Designing a minibinder against an Amphi-Trp domain protein

The target is an Amphi-Trp domain-containing protein from Gammaproteobacteria.

Target sequence: MKSKTEFKHEALLDASDIQDVLKAISKGVGKGKLEFSDDKDGELTLEPQGLLRLKVTASEEDDRQQFEIKVRWEKSPKAISKTPPKIA

Starting binder sequence: GKVRVNVNRRGLRRVLAGVDEEDRKRFEAELEEIAREARERPDPEETRRKLRELARKISRARKDGRKVRHLVLYAGSGEDRTRSIFFYIVD

Computed backbone of the complex, before any changes:
């Protein structure tokens, strides 16, 4: 399996808890680094940068409502390994 | 720079409500120590291991037998870093 690493997490939470999870995710997106981990040894670090593609999907059926937010971006190249950051 | 550590207090209270008061105090103290260590000397693997064990301890101590899980979200880098910790009951 080439170059695929996933983090998956499922939980049943009330709306207030969902709000807090979304706030934490939003902070990571805005700061350009977001790391997920949980109790199942899963972890994944993402580094949002550049322009981010957004897809919002929402639907309603007889007994269900749902929405999805998908955010995608291109991964940063390894240019940092050639130009170390400046340290005052 | 310090890492800010936020614990979802509502979720924590919910998961500890099913545990004896003495165990609740012990688990709260253990979480505070984990959070303190994470702020002072960040080590994501160490913190994840400790939180996993704490969730297991709480699960074993709950009287109703329902399991506790956790999720950690780490945001930012350098001097502006935040770790958000969520505990909740699995139905």
């Amino acid at each position: 399996m080439k170059s695929k690493t996933e983090f998956k997490h499922e939980a049943l939470l009330d709306a207030s808890d969902i709000q807090d999870v979304l706030k934490a995710i939003s902070k990571g997106v805005g700061k350009g680094k977001l790391e997920f981990s949980d109790d199942k040894d899963g972890e994944l670090t993402l580094e949002p940068q550049g322009l981010l593609r957004l897809k919002v999907t929402a639907s309603e059926e007889d007994d269900r409502q749902q929405f999805e937010i998908k955010v995608r971006w291109e991964k940063s190249p390894k240019a940092i390994s050639k130009t170390p950051p400046k340290i005052a | 720079g310090k890492v800010r550590v936020n614990v979802n207090r509502r979720g924590l209270r919910r998961v500890l409500a099913g545990v004896d008061e003495e165990d609740r105090k012990r688990f709260e103290a253990e979480l505070e120590e984990i959070a303190r260590e994470a702020r002072e000397r960040p080590d994501p693997e160490e913190t994840r291991r400790k939180l996993r064990e704490l969730a297991r301890k709480i699960s074993r101590a709950r009287k109703d037998g329902r399991k506790v899980r956790h999720l950690v979200l780490y945001a930012g880098s350098g001097e502006d870093r935040t770790r958000s910790i969520f505990f909740y009951i699995v139905d």

All the structures and outcomes here are computed predictions, and none has been checked at the bench.

1. The starting binder is our working design, and the first candidate makes the substitution R52M. In the binder's third helix, R52 rests against target D39 and forms a salt bridge with D41. Is the predicted effect on affinity positive, negative, or null? Result: Negative. The model cannot place this candidate reliably, so its new contacts are unknown. Methionine is long but uncharged, and losing the attraction to an acidic loop is the likely cost. R52 stays.

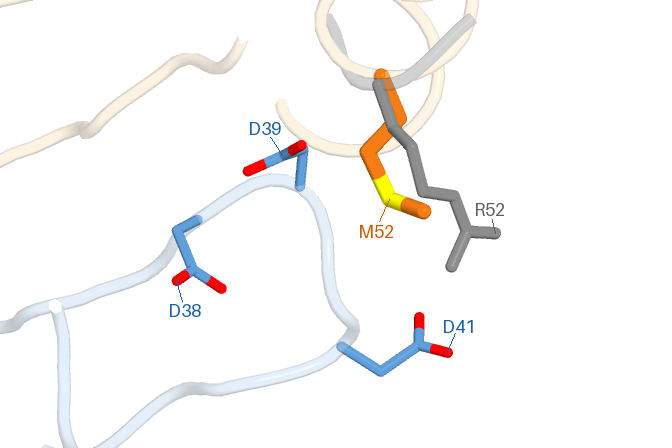
R52M beside target D38, D39 and D41, with the old side chain in gray, the new one in orange and target residues in blue. These views use one predicted model apiece and draw its polar contacts as dashes; the description keeps to bonds found in a majority of the models.

2. L73R changes a leucine on the binder's second strand that nestles against target V21, A24 and F36. If we were choosing what to order, should we expect it to bind better or worse than the working design? Result: Far worse; predicted binding drops steeply, and leucine is kept. No dependable complex emerges. Burying a charge among nonpolar side chains means stripping away its water with little in return, which probably explains the loss.

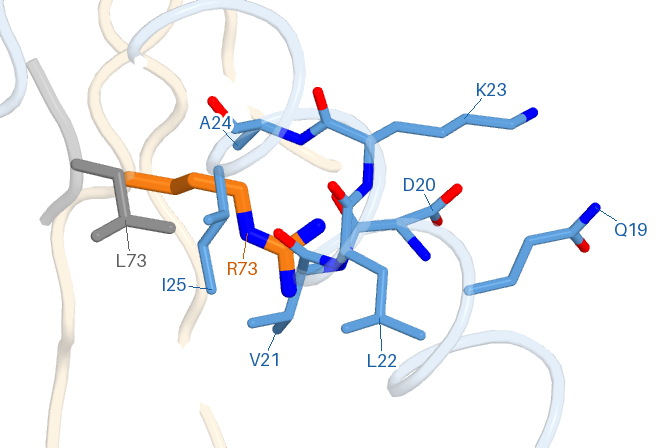
L73R laid onto the working design's pose, near target D20, V21, A24 and I25.

3. This candidate pairs R52H with G76Y. Binder R52 meets target D39 and D41, while G76, in a loop, makes a backbone hydrogen bond with target K33. Is this predicted to be the better binder? Result: No, it is predicted worse and is set aside. Its position on the target is uncertain. Histidine is mostly neutral, and tyrosine allows fewer backbone shapes than glycine, so either could be responsible.

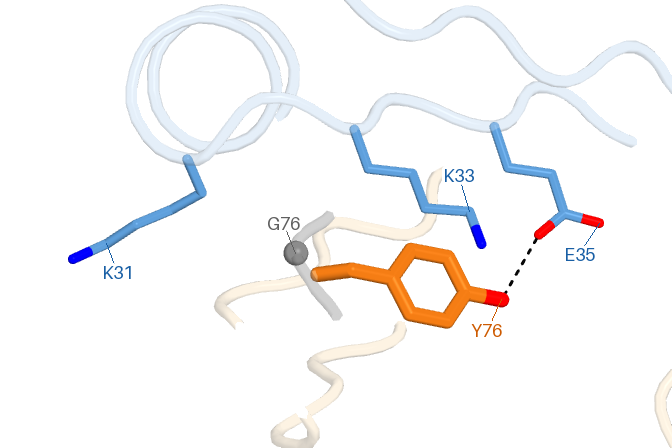
G76Y with target K31, K33 and E35.

4. L71Q and A75M both alter the binder's second strand, where L71 touches target F7 and H9 and A75 touches target K27. What does the pair do to predicted affinity? Result: Lowers it sharply, so neither is kept. The model finds no convincing fit. Glutamine may be too polar for its aromatic neighbors, or methionine too large for alanine's place; this candidate cannot separate the two.

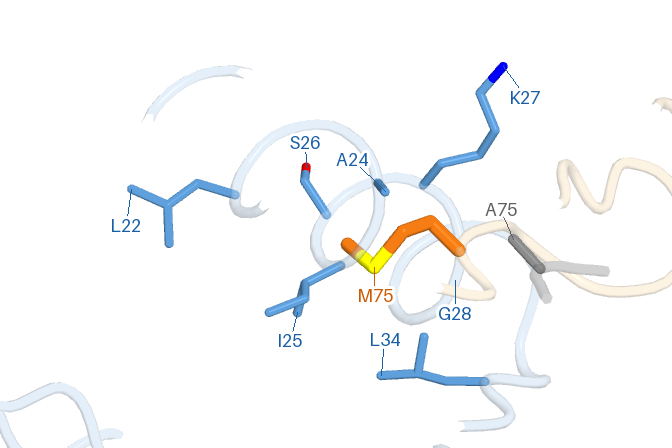
A75M laid onto the working design's pose, near target A24, K27, G28 and L34.

5. R69W replaces a second-strand arginine that forms salt bridges with target D38 and D39 and lies against D39 and K40. Does it reduce the binder's modelled hold on the target? Result: Yes, the predicted hold is reduced, and arginine remains. Where the tryptophan would settle is unclear. Its ring offers plenty of surface but no charge, probably a poor trade beside two aspartates.

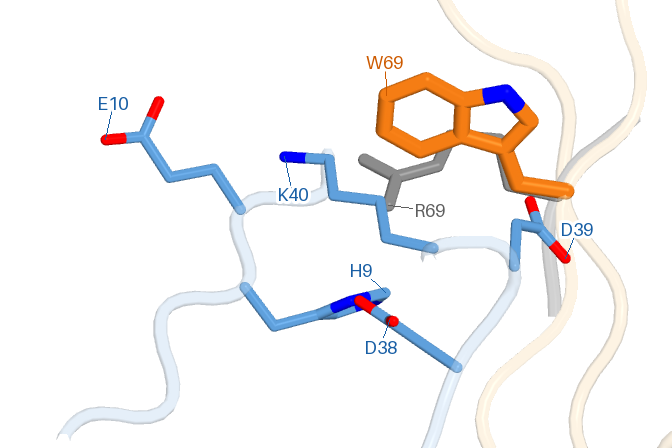
R69W with target H9, D38, D39 and K40.

6. G76P changes the binder's loop glycine, whose backbone pairs with that of target K33. How is predicted binding affected? Result: Negatively, by a large margin, so glycine stays. There is no trustworthy bound structure to inspect. Proline lacks a backbone amide hydrogen and restricts the chain's shape, so it may disrupt the pairing just beyond the second strand.

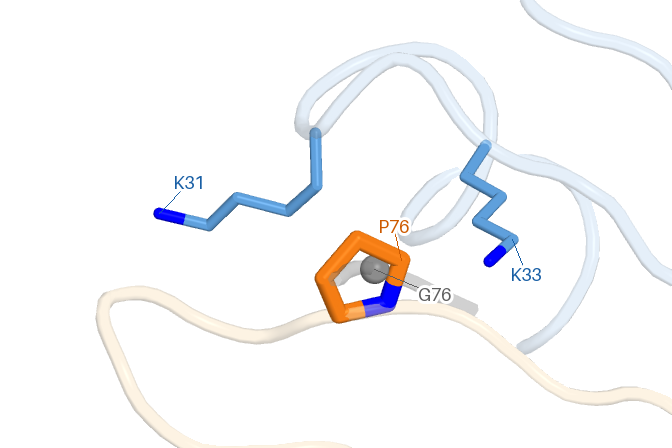
G76P with target K31 and K33.

7. G11Y puts an aromatic ring on the binder's first helix, where glycine only grazes target D17. Is the computed effect on affinity positive, negative, or null? Result: Essentially null, and the working design is unchanged. The tyrosine leans against target L13 and D17, while binder T82 loses its contact with target K27. These changes may offset each other, or the added contact may simply be worth little.

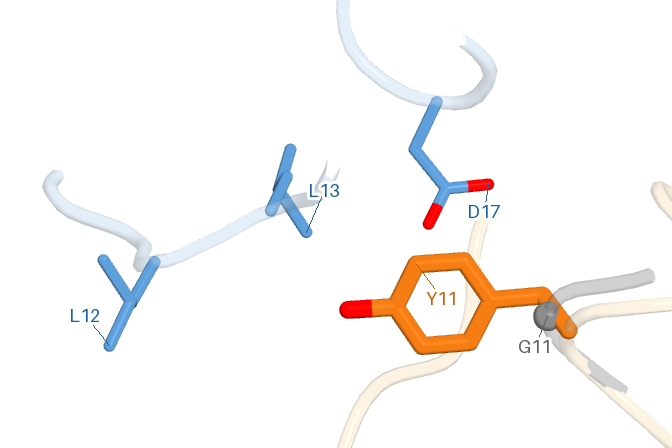
G11Y with target L12, L13 and D17.

8. R69D comes together with Y88A. Binder R69 pairs with target D38 and D39; Y88, on the third strand, hydrogen-bonds to target H9 and sits against H9, A11 and L13. Before ordering it, should we expect better or worse binding? Result: Worse; predicted binding drops, and both substitutions are discarded. The binding arrangement is unresolved. Aspartate probably repels the acidic loop, while alanine gives up tyrosine's ring and hydroxyl, but their shares of the loss are unknown.

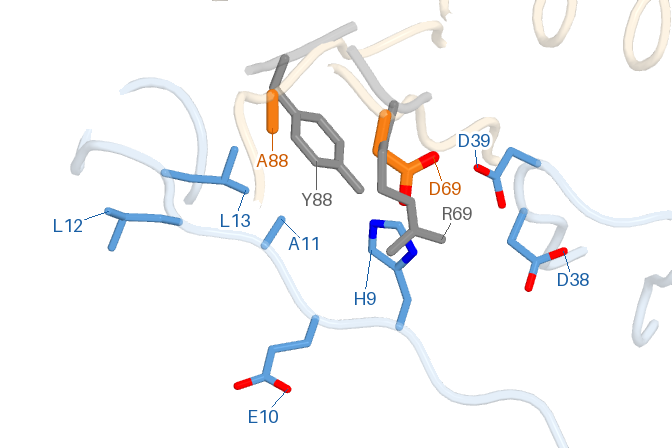
R69D and Y88A with target H9, A11, L13, D38 and D39.

9. Here R69D is combined with Y88N, again replacing the binder's partners for target D38 and D39 and for H9, A11 and L13. Is this predicted to bind better than the working design? Result: No, it is predicted far worse and is dropped. It cannot be positioned with any certainty. Only position 88 differs from the previous candidate, which suggests that, alongside R69D, a polar amide suits this partly nonpolar patch even less than a methyl group does.

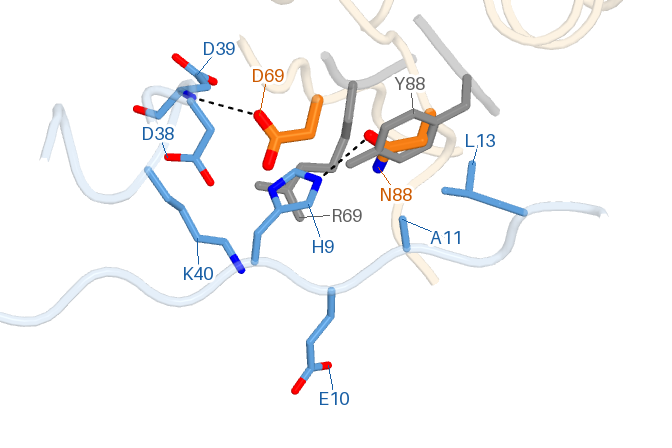
R69D and Y88N with target H9, A11, L13, D38 and D39.

10. A75Q and D80Q alter residues facing target lysines. Binder A75 touches K27, and the binder's loop residue D80 lies against K31 in a salt bridge. What happens to computed affinity? Result: It falls, and the working design stands. The model offers no reliable contacts. Removing the charge opposite K31 could be the cause, as could fitting a longer side chain at position 75.

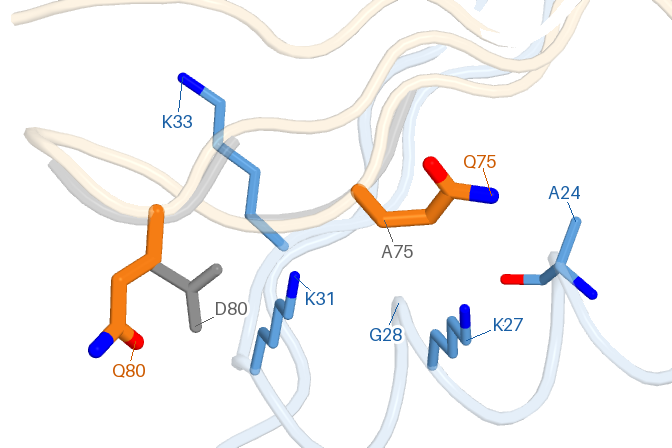
A75Q and D80Q with target K27, G28, K31 and K33.

11. L71K and Y88I change two binder residues that share target H9. L71 also touches target F7, and Y88 reaches target A11 and L13. Does the pair loosen the predicted hold? Result: Yes, the modelled hold is greatly reduced, so neither carries forward. No clear binding mode appears. Lysine brings charge to an aromatic patch and isoleucine cannot supply tyrosine's side-chain hydrogen bond; both plausibly contribute.

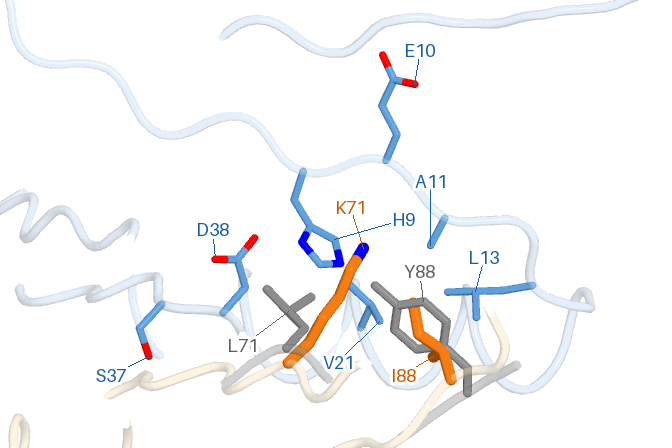
L71K and Y88I laid onto the working design's pose, near target H9, A11, L13 and V21.

12. A75E acts alone on the second-strand alanine that touches target K27. How does modelled binding respond? Result: Negatively, and alanine is retained. Glutamate beside lysine looks like a potential salt bridge, but the structure is too uncertain to show one. Methionine and glutamine here also appeared in losing candidates, so space may be tight, although only this candidate isolates the position.

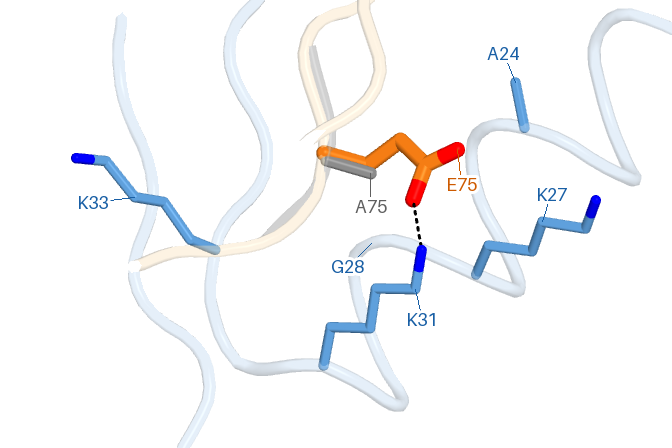
A75E with target A24, K27, G28 and K31.

13. F86Y adds a hydroxyl to a ring on the binder's third strand that rests on target D20, V21 and A24. Is the expected effect on affinity positive, negative, or null? Result: Negative, so phenylalanine stays. The model does not settle on a placement. The hydroxyl may be pressed against the target helix, shedding water without finding a hydrogen-bond partner.

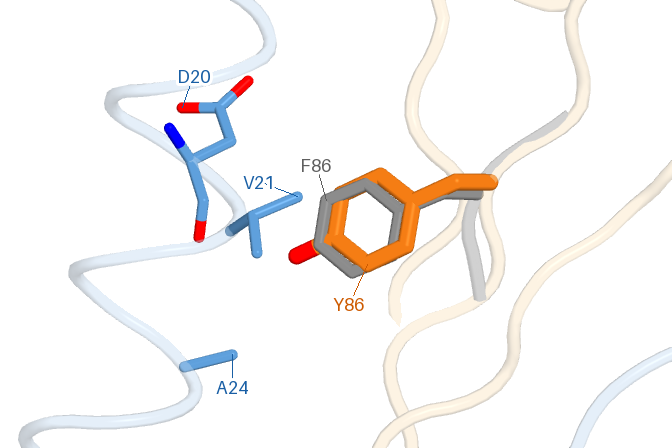
F86Y with target D20, V21 and A24.

14. This candidate carries L73F and Y88E. Binder L73 contacts target V21, A24 and F36, while Y88 covers target H9, A11 and L13. Would we be ordering a better or a worse binder, by prediction? Result: Worse; computed binding drops, and the pair is left behind. The new contacts cannot be read reliably. Phenylalanine may be too bulky, or glutamate may be a poor replacement for a ring on a partly nonpolar surface.

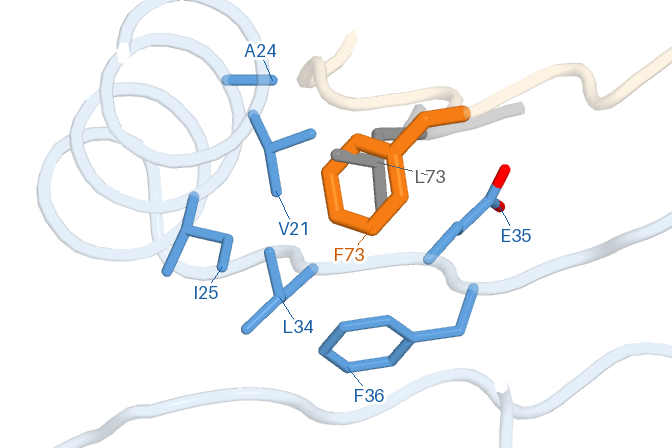
L73F with target V21, A24, I25 and F36.

15. L73I swaps that same binder leucine, against target V21, A24 and F36, for its isomer. Is this candidate predicted to be the better binder? Result: Yes, predicted better, and it becomes the working design. Isoleucine keeps target A24 and F36 and touches I25 in place of V21. With size and nonpolar character preserved, shape is the likely explanation: branching next to the backbone generally suits a strand and may fit this patch more neatly.

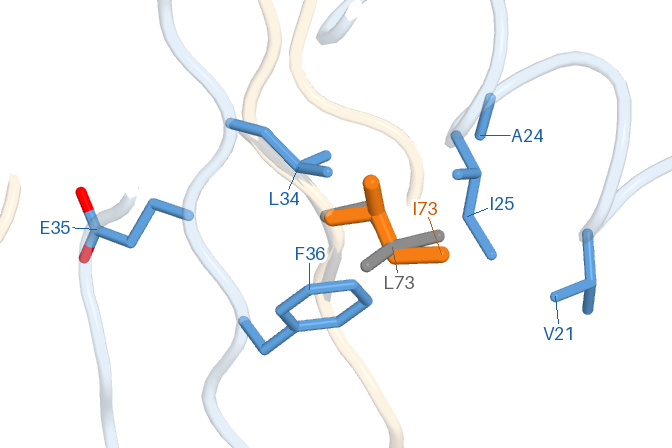
L73I with target V21, A24, I25 and F36.

16. H70L changes a second-strand histidine that lies against target D38 and D39 and has a backbone hydrogen bond to D39. What does it do to predicted affinity? Result: Raises it, and H70L joins L73I in the working design. Leucine preserves those contacts and adds a hydrogen bond between its own backbone and that of D39. Binder R52 also gains a hydrogen bond to the backbone of target D38, and binder L71 reaches target V21. Leucine may help by seating the strand better against the target.

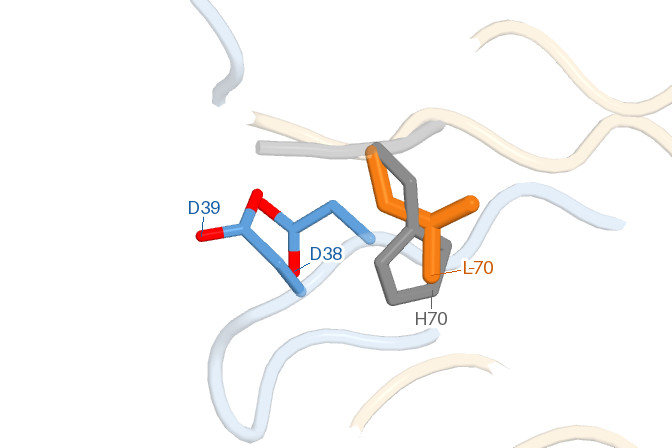
H70L with target D38 and D39.

17. Y74K arrives with R83I. On the binder's second strand, Y74 touches target E35 and pairs with its backbone; R83, on the third, has no lasting target contact. Do they reduce the modelled hold? Result: No, the predicted hold becomes much firmer, and both enter the working design. K74 keeps the same contacts, and I83 still has no steady partner. Binder T82 picks up contact with target K27, while binder N8, L71 and F86 lose contacts with target D20, V21 and A24, respectively. These shifts do not explain so large a gain. Lysine may complement the acidic E35, and isoleucine may stabilize its strand, but neither can be credited alone.

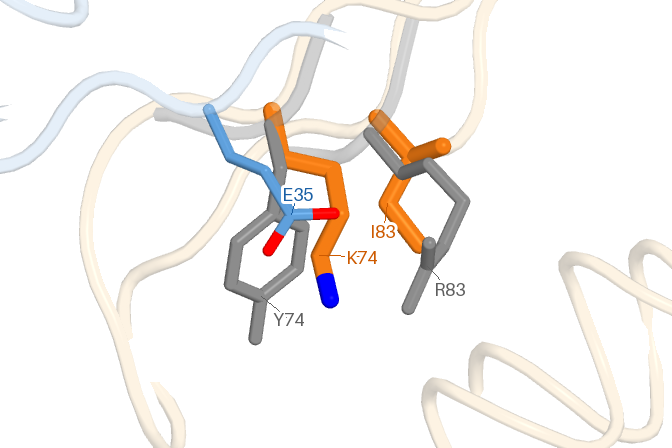
Y74K and R83I with target E35.

18. L31M changes a leucine in the binder's second helix that makes no consistent contact with the target. How is computed binding affected? Result: Negatively, so leucine is kept. Methionine does not engage the target either, leaving the loss unexplained by contacts. Its more flexible side chain may disturb the binder's own packing.

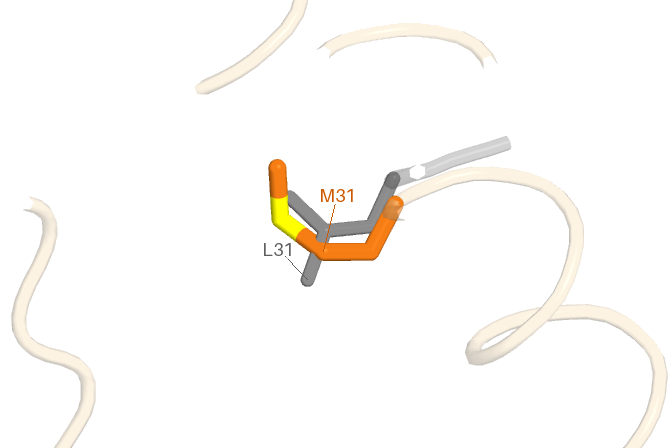
L31M, with no target residue near enough to be drawn.

The best design overall carries H70L, L73I, Y74K and R83I. It is predicted to bind far better than the starting binder, and its interface is modelled with confidence.

Final binder sequence: GKVRVNVNRRGLRRVLAGVDEEDRKRFEAELEEIAREARERPDPEETRRKLRELARKISRARKDGRKVRLLVIKAGSGEDRTISIFFYIVD

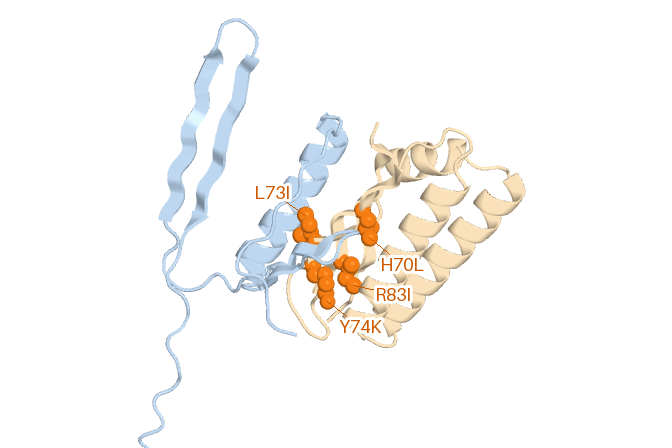
The whole final complex, with the target in pale blue, the binder in pale orange and the side chains that differ from the start as orange spheres.

For this target, the predictions favor a binder that pairs with its strand backbone to backbone: binder L70, V72, K74 and G76 meet target D39, S37, E35 and K33, respectively. Alongside, they favor well-fitted nonpolar groups, with binder L71 against target F7 and H9, I73 against target A24 and F36, and F86 against target D20 and V21. Binder Y88 supplies a ring for target A11 and L13 and a hydrogen bond to H9.

They also favor complementary charges: binder R52 and R69 at the acidic loop around target D39, and binder D80 opposite target K31. Binder R48 forms salt bridges with target E35 and E43, though it was never varied. Leucine is preferred to histidine at binder position 70, and K74 and I83 are favored as a pair.

In the binder, the predictions argue against removing the arginines at 52 and 69, putting charge at 73, adding a hydroxyl at 86, or placing glutamate at 75, proline at 76 or methionine at 31. Polar residues at 71, other long side chains at 75 and replacements for D80 or Y88 also look unfavorable, though that evidence comes only from paired substitutions.